# Mutating an antibody Fv against an AP2/ERF domain protein

The target is an AP2/ERF domain-containing protein from Euplotes harpa.

Target sequence: MSKYDFSGKATALLDVLLSFGNKTVVEGKAKSASRARSASQSRSQFIGVSKNGDKWQALITVNKRKTYIGSYSCEQHAAVAFDFYSIVLHYFTATTNFSYAKQDVIDMIANFKNNGDELRPEELHF

Starting Fv, with each chain numbered sequentially: VH: EVQLVESGGGLVQPGGSLRLSCAASGFDILFYYMHWVRQAPGKGLEWVARIYTVIGETRYADSVKGRFTISADTSKNTAYLQMNSLRAEDTAVYYCAKSVPYRPGSPFDVWGQGTLVTVSS VL: DIQMTQSPSSLSASVGDRVTITCRASQDIYYSGYNLLAWYQQKPGKAPKLLIYWADKLESGVPSRFSGSGSGTDFTLTISSLQPEDFATYYCQQTYELPLTFGQGTKVEIK

Modelled complex:
């Protein structure tokens, strides 16, 4: 993660969202994280998520390189983390695991900025 | 250290106006709810107004709608309460407080010390 | 609007006593796995201080003698062994919907 400026991209996305009238930003594979079912075995059903020991790691491709996002104790949190960084990179064309309204993305940006440019998905309630 | 400091209270006549300030330090108000809460002398607490600073969305108690305006200046990290058409029943200590917008029912985790507004002839 | 009713309005107690304060909401304030209720302590001339959020979660730095319980509409703040610094007024607050509303307060006085 050290080379890529997710902070600058998140700030630019915020400016776009504040000028934007639509309520839905991205429609993903599921309606919300709270209703999604977890994979039970060695591979995750969620994009960008894989099991690593007792944790779930999230990775995203940036400029053709797999980039480590983080490790999470909850599979759904890893999926939300992937979705956030996908949205920061690709805006409205992002491929995501869940659907997000404009307010959801603003709340994720707030969480990211309030935690020193790090998303803490355990602090969100989607 | 996270801190909120209110200022601008004082004595004002009925029908008058006053502007309160809430200067924040140790955090960026842009990504929080900022609130005003008032307490009449010897009485309980009454929520007055909220702003979600990043989107500029405001909400008001019915008792102050049309008379009070909450706002924020992120370059000064300060929230404001413009109070117009003041009445005797607006006499109170006014507190500012913050809460986290992305959690259901977040409490007011930091409060300022309060500033007294007295509306009297 | 959701009305919050505290009981009692005041009480007298001695150091070491167990103190119980109740708070009733006029409607259910449960949402998404949480009871959206906070408790605050206020000493004379001071701002309120957060003690409990989500009905039963202790705020960081708050002594463990404070606890919260209840669900739906009925909530309780308990001080297991009252200390001299606990003589104050206590407020509950619903954080479920606007307007955010507080109980009338419970004044805890030295006996």
């Amino acid at each position: 993660m050290s080379k890529y400026d997710f902070s600058g991209k998140a700030t630019a996305l915020l400016d776009v969202l504040l000028s934007f009238g639509n309520k839905t930003v991205v429609e993903g594979k599921a309606k919300s994280a709270s209703r999604a079912r977890s994979a039970s075995q060695s591979r995750s059903q969620f994009i960008g998520v894989s099991k690593n020991g007792d944790k779930w790691q999230a990775l995203i491709t940036v400029n053709k390189r797999k980039t480590y996002i983080g490790s999470y104790s909850c599979e759904q949190h890893a999926a939300v983390a992937f979705d956030f960084y996908s949205i920061v990179l690709h805006y409205f064309t992002a491929t995501t695991n869940f659907s997000y309204a404009k307010q959801d993305v603003i709340d994720m940006i707030a969480n990211f900025k309030n935690n020193g440019d790090e998303l803490r998905p355990e602090e969100l309630h989607f | 250290e996270v801190q909120l400091v209110e200022s601008g209270g004082g004595l004002v006549q009925p029908g008058g106006s006053l502007r309160l300030s809430c200067a924040a330090s140790g955090f960026d108000i842009l990504f929080y709810y900022m609130h005003w809460v008032r307490q009449a002398p010897g009485k309980g607490l009454e929520w007055v107004a909220r702003i979600y600073t990043v989107i500029g969305e405001t909400r008001y108690a019915d008792s102050v709608k049309g008379r009070f305006t909450i706002s924020a200046d992120t370059s000064k990290n300060t929230a404001y309460l413009q109070m117009n058409s003041l009445r005797a029943e607006d006499t109170a200590v006014y507190y500012c407080a913050k809460s986290v917008p992305y959690r259901p029912g977040s409490p007011f985790d930091v409060w300022g010390q309060g500033t007294l507004v007295t509306v009297s002839s | 609007d959701i009305q919050m009713t505290q009981s009692p309005s005041s009480l007298s107690a001695s150091v070491g006593d167990r103190v119980t304060i109740t708070c009733r909401a006029s409607q259910d304030i449960y949402y998404s796995g949480y009871n959206l209720l906070a408790w605050y302590q206020q000493k004379p001339g001071k701002a309120p201080k957060l003690l409990i959020y989500w009905a039963d979660k202790l705020e960081s730095g708050v002594p463990s003698r404070f606890s919260g319980s209840g669900s739906g509409t009925d909530f309780t703040l308990t001080i297991s062994s009252l200390q001299p610094e606990d003589f104050a007024t206590y407020y509950c607050q619903q954080t479920y919907e606007l307007p955010l509303t507080f109980g009338q307060g419970t004044k805890v006085e030295i006996k």

Every structure and binding effect here is a prediction model's estimate, presumably sensible but not measured.

## 1. Heavy Tyr52 and Arg103

The first variant mutates heavy tyrosine 52 to phenylalanine and heavy arginine 103 to tyrosine. Tyr52, in CDR-H2, hydrogen bonds to target Asp107, while Arg103, in CDR-H3, rests against target Glu123.

Predicted binding is far weaker than for the starting design, which is retained. The model cannot confidently place the variant on the target. Losing a hydroxyl or a positive charge beside acidic residues could be responsible, but the two effects cannot be separated.

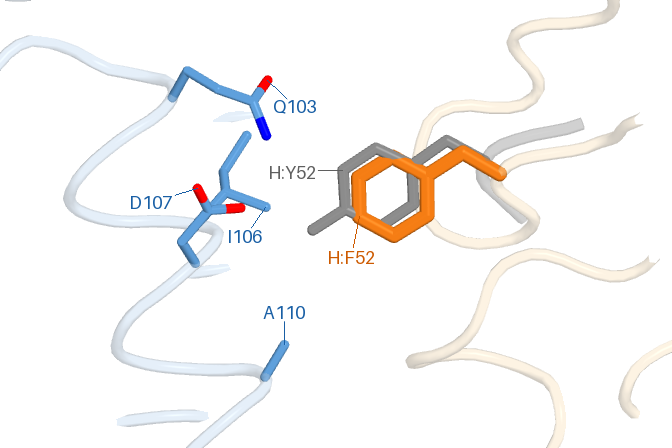
Heavy tyrosine 52 to phenylalanine, with the old side chain gray, the new one orange, and target Gln103, Ile106, Asp107 and Ala110 blue. Throughout, dashed lines are the polar contacts of just the one model drawn; the text counts only contacts that most of the models share.

## 2. Heavy Val54 and Tyr102

This variant changes heavy valine 54 to tryptophan and heavy tyrosine 102 to lysine. Val54 touches target Leu14. Tyr102 lies across target Asp107, Ala110, Asn111 and Leu124 and hydrogen bonds to Asn114.

The pair ranks far lower and is discarded, with no reliable complex to inspect. A flexible lysine probably cannot cover the surface that the ring does, and tryptophan may be too bulky for the valine's place.

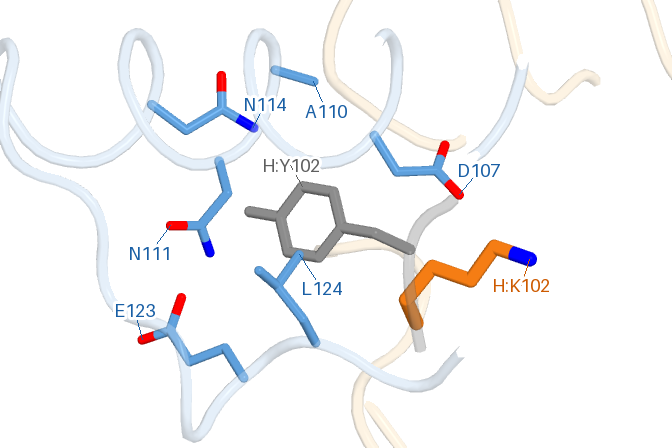
Heavy tyrosine 102 to lysine, with target Asp107, Ala110, Asn111, Asn114 and Leu124.

## 3. Heavy Tyr52

Mutating heavy tyrosine 52 to aspartate replaces the side chain that hydrogen bonds to target Asp107.

Predicted affinity decreases sharply, so tyrosine stays. The binding geometry is uncertain, but aspartate removes the ring and would bring a negative charge near Asp107, either of which could be costly.

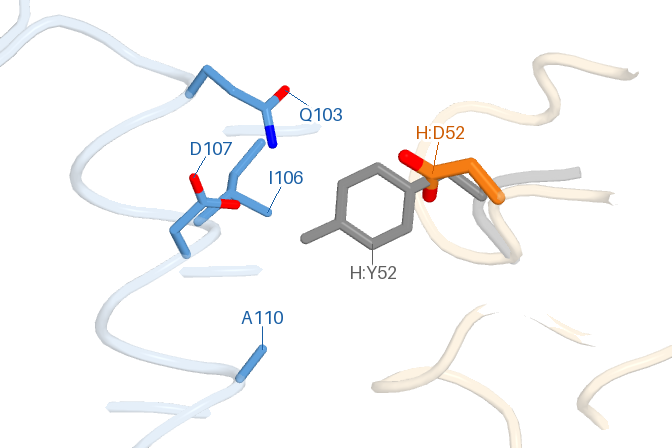
Heavy tyrosine 52 to aspartate, near target Gln103, Ile106, Asp107 and Ala110.

## 4. Heavy Phe31

Next comes heavy phenylalanine 31 to leucine, in CDR-H1. The phenylalanine contacts target Leu14, Ala110 and Lys113, and its backbone hydrogen bonds to Asn114.

Predicted binding is much weaker, and the starting design remains the best so far. No dependable pose emerges. Leucine is also hydrophobic, which suggests that this site needs the reach or flat face of a ring.

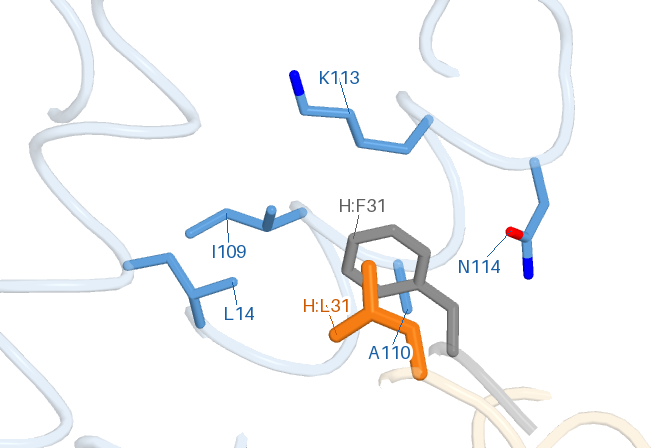
Heavy phenylalanine 31 to leucine, with target Leu14, Ile109, Ala110, Lys113 and Asn114.

## 5. Heavy Tyr32

The mutation here is heavy tyrosine 32 to asparagine. The tyrosine leans against target Asn114.

Predicted affinity increases, making this the best design so far. Heavy Asn32 now hydrogen bonds to Asn114. An amide can both donate and accept hydrogen bonds, so it likely suits this polar neighbor better than a large ring does.

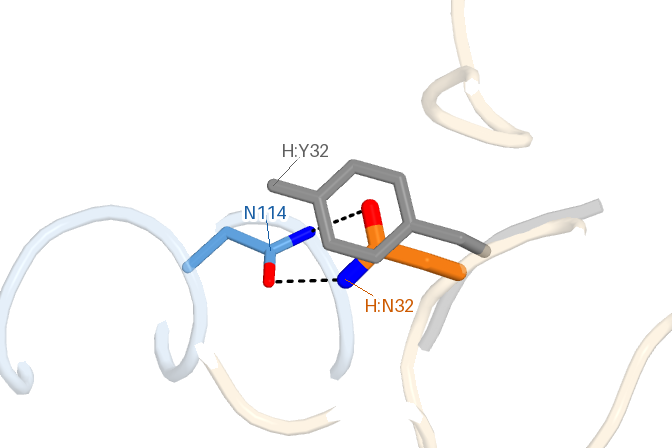
Heavy tyrosine 32 to asparagine, beside target Asn114.

## 6. Heavy Phe31 and Val54

With heavy Asn32 in place, this variant mutates heavy phenylalanine 31 to tyrosine and heavy valine 54 to isoleucine. Both old residues touch target Leu14, and Phe31 also meets Ala110, Lys113 and Asn114.

The variant ranks higher, and both mutations are carried forward. Tyr31 preserves the phenylalanine's contacts, while Ile54 settles against target Leu18 and Ile106. The longer side chain may fill that hydrophobic patch better, although either mutation could supply the gain. Heavy Tyr52 loses its hydrogen bond to target Asp107, so that bond appears dispensable.

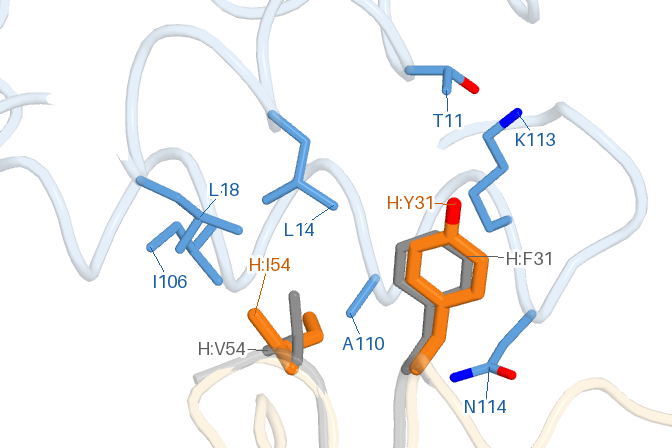
Heavy phenylalanine 31 to tyrosine and valine 54 to isoleucine, with target Leu14, Leu18, Ile106, Ala110, Lys113 and Asn114.

## 7. Heavy Arg103

Changing heavy arginine 103 to lysine alters a residue that now forms a salt bridge with target Glu123.

Predicted affinity is about the same, and arginine is retained. Lys103 only grazes Glu123. Heavy Ile54 loses contact with target Ile106, as does heavy Tyr102 with target Asn114. In exchange, heavy Tyr31 reaches target Ile109, heavy Pro101 meets target Ala110, and light Tyr34 hydrogen bonds to target His125. These shifts may offset one another, leaving the salt bridge optional.

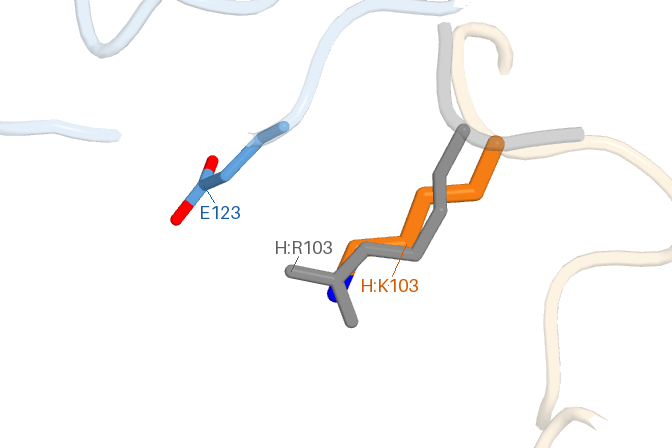
Heavy arginine 103 to lysine, beside target Glu123.

## 8. Heavy Tyr31 and Tyr102

This variant combines heavy tyrosine 31 to histidine with heavy tyrosine 102 to leucine. Tyr31 sits against target Leu14, Ala110 and Lys113, while Tyr102 covers target Asp107, Ala110, Asn111, Asn114, Glu123 and Leu124.

Predicted affinity decreases steeply, and neither mutation is kept. The model finds no convincing arrangement. Histidine is smaller and more polar than tyrosine, and leucine has no ring, so packing plausibly suffers at either site or both.

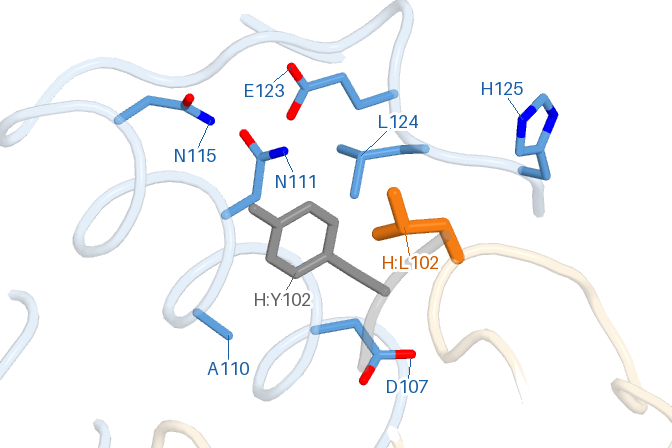
Heavy tyrosine 102 to leucine, with target Asp107, Ala110, Asn111, Glu123, Leu124 and His125.

## 9. Heavy Ile54 and Arg103

The mutations are heavy isoleucine 54 to proline and heavy arginine 103 to proline. Ile54 contacts target Leu18 and Ile106, and Arg103 pairs with target Glu123.

This variant ranks far below the best design so far and is dropped. Its contacts cannot be assigned with confidence. Proline restricts the backbone and removes its amide hydrogen, so it may distort either loop, besides sacrificing the old side chain's contacts.

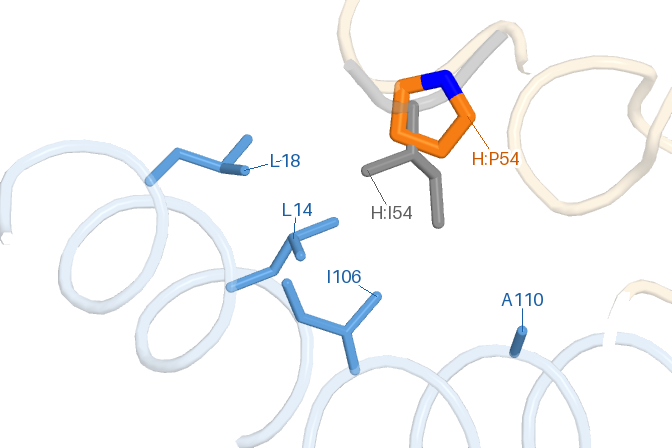
Heavy isoleucine 54 to proline, overlaid on the earlier design's pose, with target Leu14, Leu18, Ile106 and Ala110.

## 10. Heavy Ser106

Mutating heavy serine 106 to alanine removes a hydroxyl from a CDR-H3 residue with no consistent target contact.

Predicted binding is essentially unchanged, and serine stays. Alanine makes no lasting contact either, which probably explains the indifference.

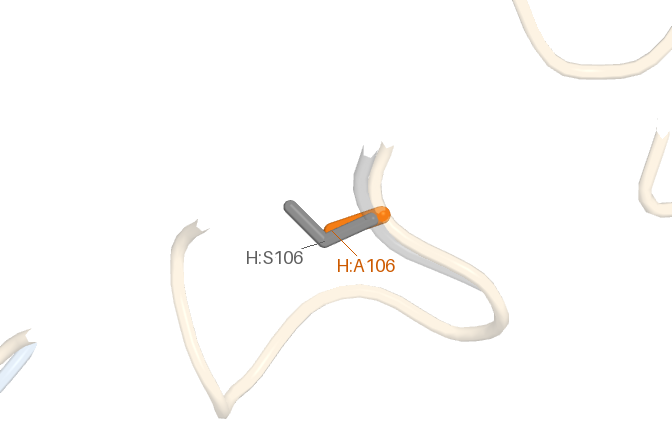
Heavy serine 106 to alanine, with no target residue close enough to show.

## 11. Heavy Ile55 and light Tyr34

This variant changes heavy isoleucine 55 to lysine and light tyrosine 34 to lysine. Ile55 just brushes target Leu18, and Tyr34, in CDR-L1, has no stable target contact.

Predicted binding is stronger, so both lysines join the best design so far. Heavy Lys55 hydrogen bonds to target Gln103, light Lys34 finds no regular partner, and heavy Tyr102 loses its hydrogen bond to target Asn114. Trading a marginal hydrophobic contact for a polar bond is a plausible benefit, but neither lysine is tested alone.

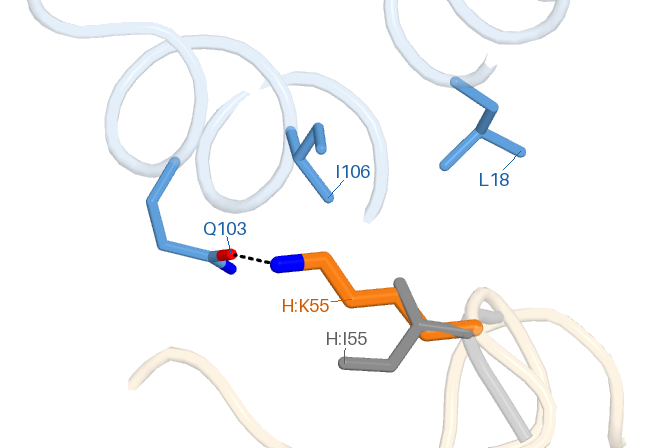
Heavy isoleucine 55 to lysine, near target Leu18, Gln103 and Ile106.

## 12. Heavy Ile54

Changing heavy isoleucine 54 to glycine removes the side chain lying against target Leu18 and Ile106.

The result is a large decrease in predicted affinity, and isoleucine is kept. Gly54 scarcely reaches target Leu14, Leu18 and Ile106, and heavy Tyr52 loses a hydrogen bond it has acquired with target Gln103. Heavy Tyr31 gains a hydrogen bond to target Thr11 and contact with Ile109, and heavy Pro101 meets target Ala110. These additions apparently cannot make up for an uncovered hydrophobic patch and perhaps a looser loop.

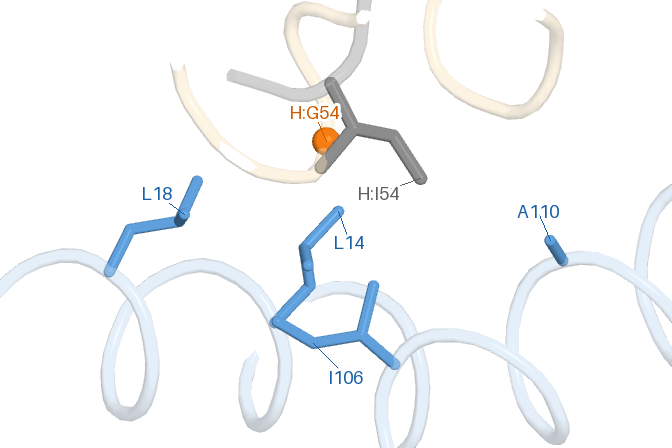
Heavy isoleucine 54 to glycine, with target Leu14, Leu18, Ile106 and Ala110.

## 13. Heavy Tyr102

Here the mutation is heavy tyrosine 102 to phenylalanine. Besides its broad packing, Tyr102 now shares a backbone-to-backbone hydrogen bond with target His125.

The variant ranks lower, so tyrosine remains. Phe102 still covers target Asp107, Ala110, Asn111, Asn114, Glu123 and Leu124, but the bond to His125 is gone. The missing hydroxyl is not part of that bond, so its effect is presumably indirect, perhaps through the way the loop sits.

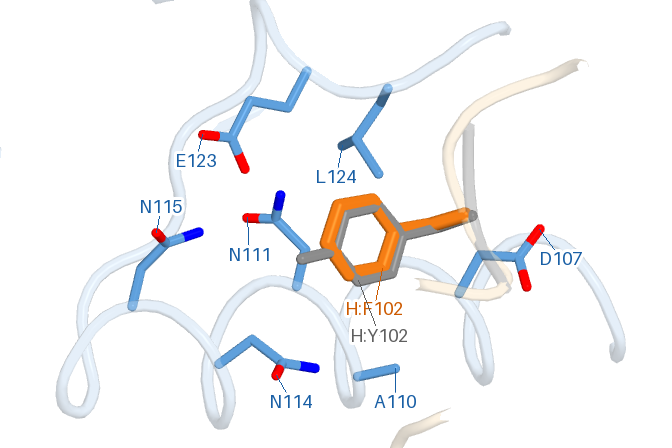
Heavy tyrosine 102 to phenylalanine, with target Asp107, Ala110, Asn111, Asn114, Glu123 and Leu124.

## 14. Heavy Val100

This variant mutates heavy valine 100 to asparagine. The valine, in CDR-H3, makes only glancing contact with target Asn114.

Predicted binding becomes far weaker, and the mutation is rejected. There is no trustworthy pose, and the old contact is too faint to explain the loss. Valine may help shape the loop that presents heavy Tyr102.

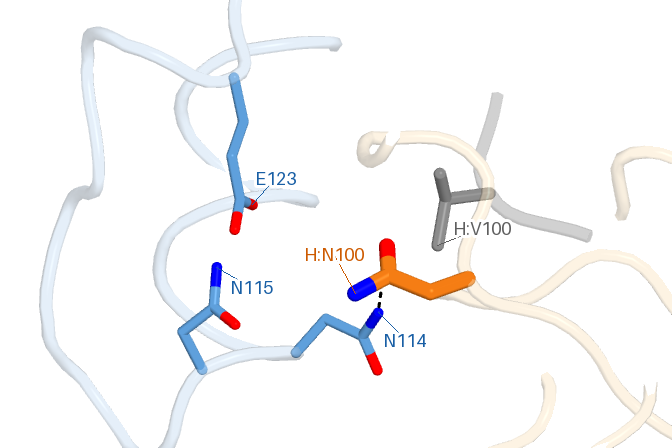
Heavy valine 100 to asparagine, near target Asn114, Asn115 and Glu123.

## 15. Heavy Asn32 and Ile54

This variant pairs heavy asparagine 32 to tryptophan with heavy isoleucine 54 to valine. Asn32 hydrogen bonds to target Asn114, and Ile54 contacts target Leu18 and Ile106.

It ranks far lower and is set aside, with no well-defined complex. Because valine is compatible with the starting interface, suspicion falls on the bulky tryptophan crowding Asn114. Reduced packing at position 54 may also contribute.

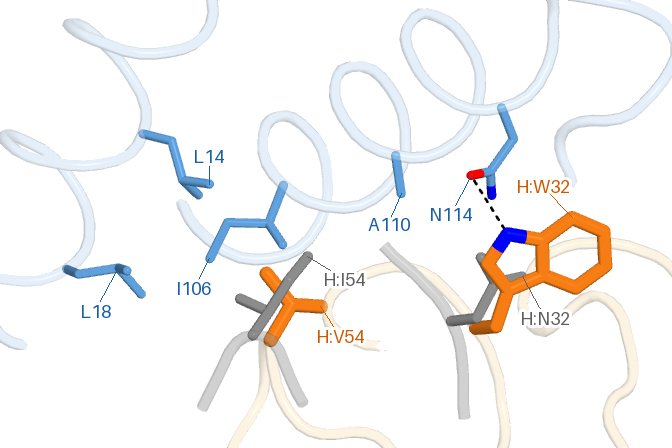
Heavy asparagine 32 to tryptophan and isoleucine 54 to valine, with target Leu14, Leu18, Ile106, Ala110 and Asn114.

## The final design and what the predictions favor

Variant 11 is the best overall and ranks far higher than the start. Its new residues are heavy Tyr31, Asn32, Ile54 and Lys55 and light Lys34, and its interface is predicted with confidence.

Final sequence: VH: EVQLVESGGGLVQPGGSLRLSCAASGFDILYNYMHWVRQAPGKGLEWVARIYTIKGETRYADSVKGRFTISADTSKNTAYLQMNSLRAEDTAVYYCAKSVPYRPGSPFDVWGQGTLVTVSS VL: DIQMTQSPSSLSASVGDRVTITCRASQDIYYSGKNLLAWYQQKPGKAPKLLIYWADKLESGVPSRFSGSGSGTDFTLTISSLQPEDFATYYCQQTYELPLTFGQGTKVEIK

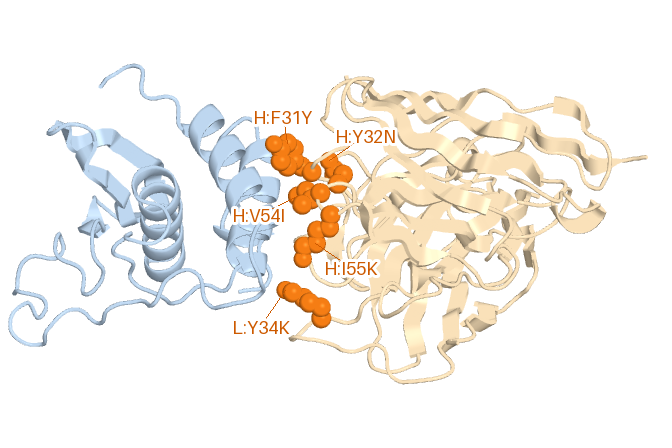
The final complex, with the target pale blue, the binder pale orange and the side chains that differ from the start as orange spheres.

The predictions favor an interface carried by the heavy chain and built around aromatic residues at positions 31 and 102. Tyr31 rests on target Ala110 and Lys113, with its backbone bonded to Asn114. Tyr102 spans the target helix from Asp107 to Asn114 and reaches Glu123, Leu124 and His125, where heavy Pro104 adds contact. Tyrosine is preferred to phenylalanine at 102.

Around these rings, the model favors a branched hydrophobic residue such as isoleucine at heavy 54, against target Leu18 and Ile106. It pairs the target's amides with hydrogen-bonding side chains: a compact asparagine at heavy 32 for Asn114, and heavy Tyr52 and Lys55 for Gln103. Lysine at heavy 103 and alanine at heavy 106 are tolerated without predicted gain.

The heavy chain mutations to avoid, on these predictions, are leucine at 31, aspartate at 52, glycine at 54 and asparagine at 100. Less certainly, because they appear only in pairs, the model also disfavors nonaromatic residues at 102, histidine at 31, phenylalanine at 52, tyrosine at 103, tryptophan at 32 or 54, and proline at 54 or 103.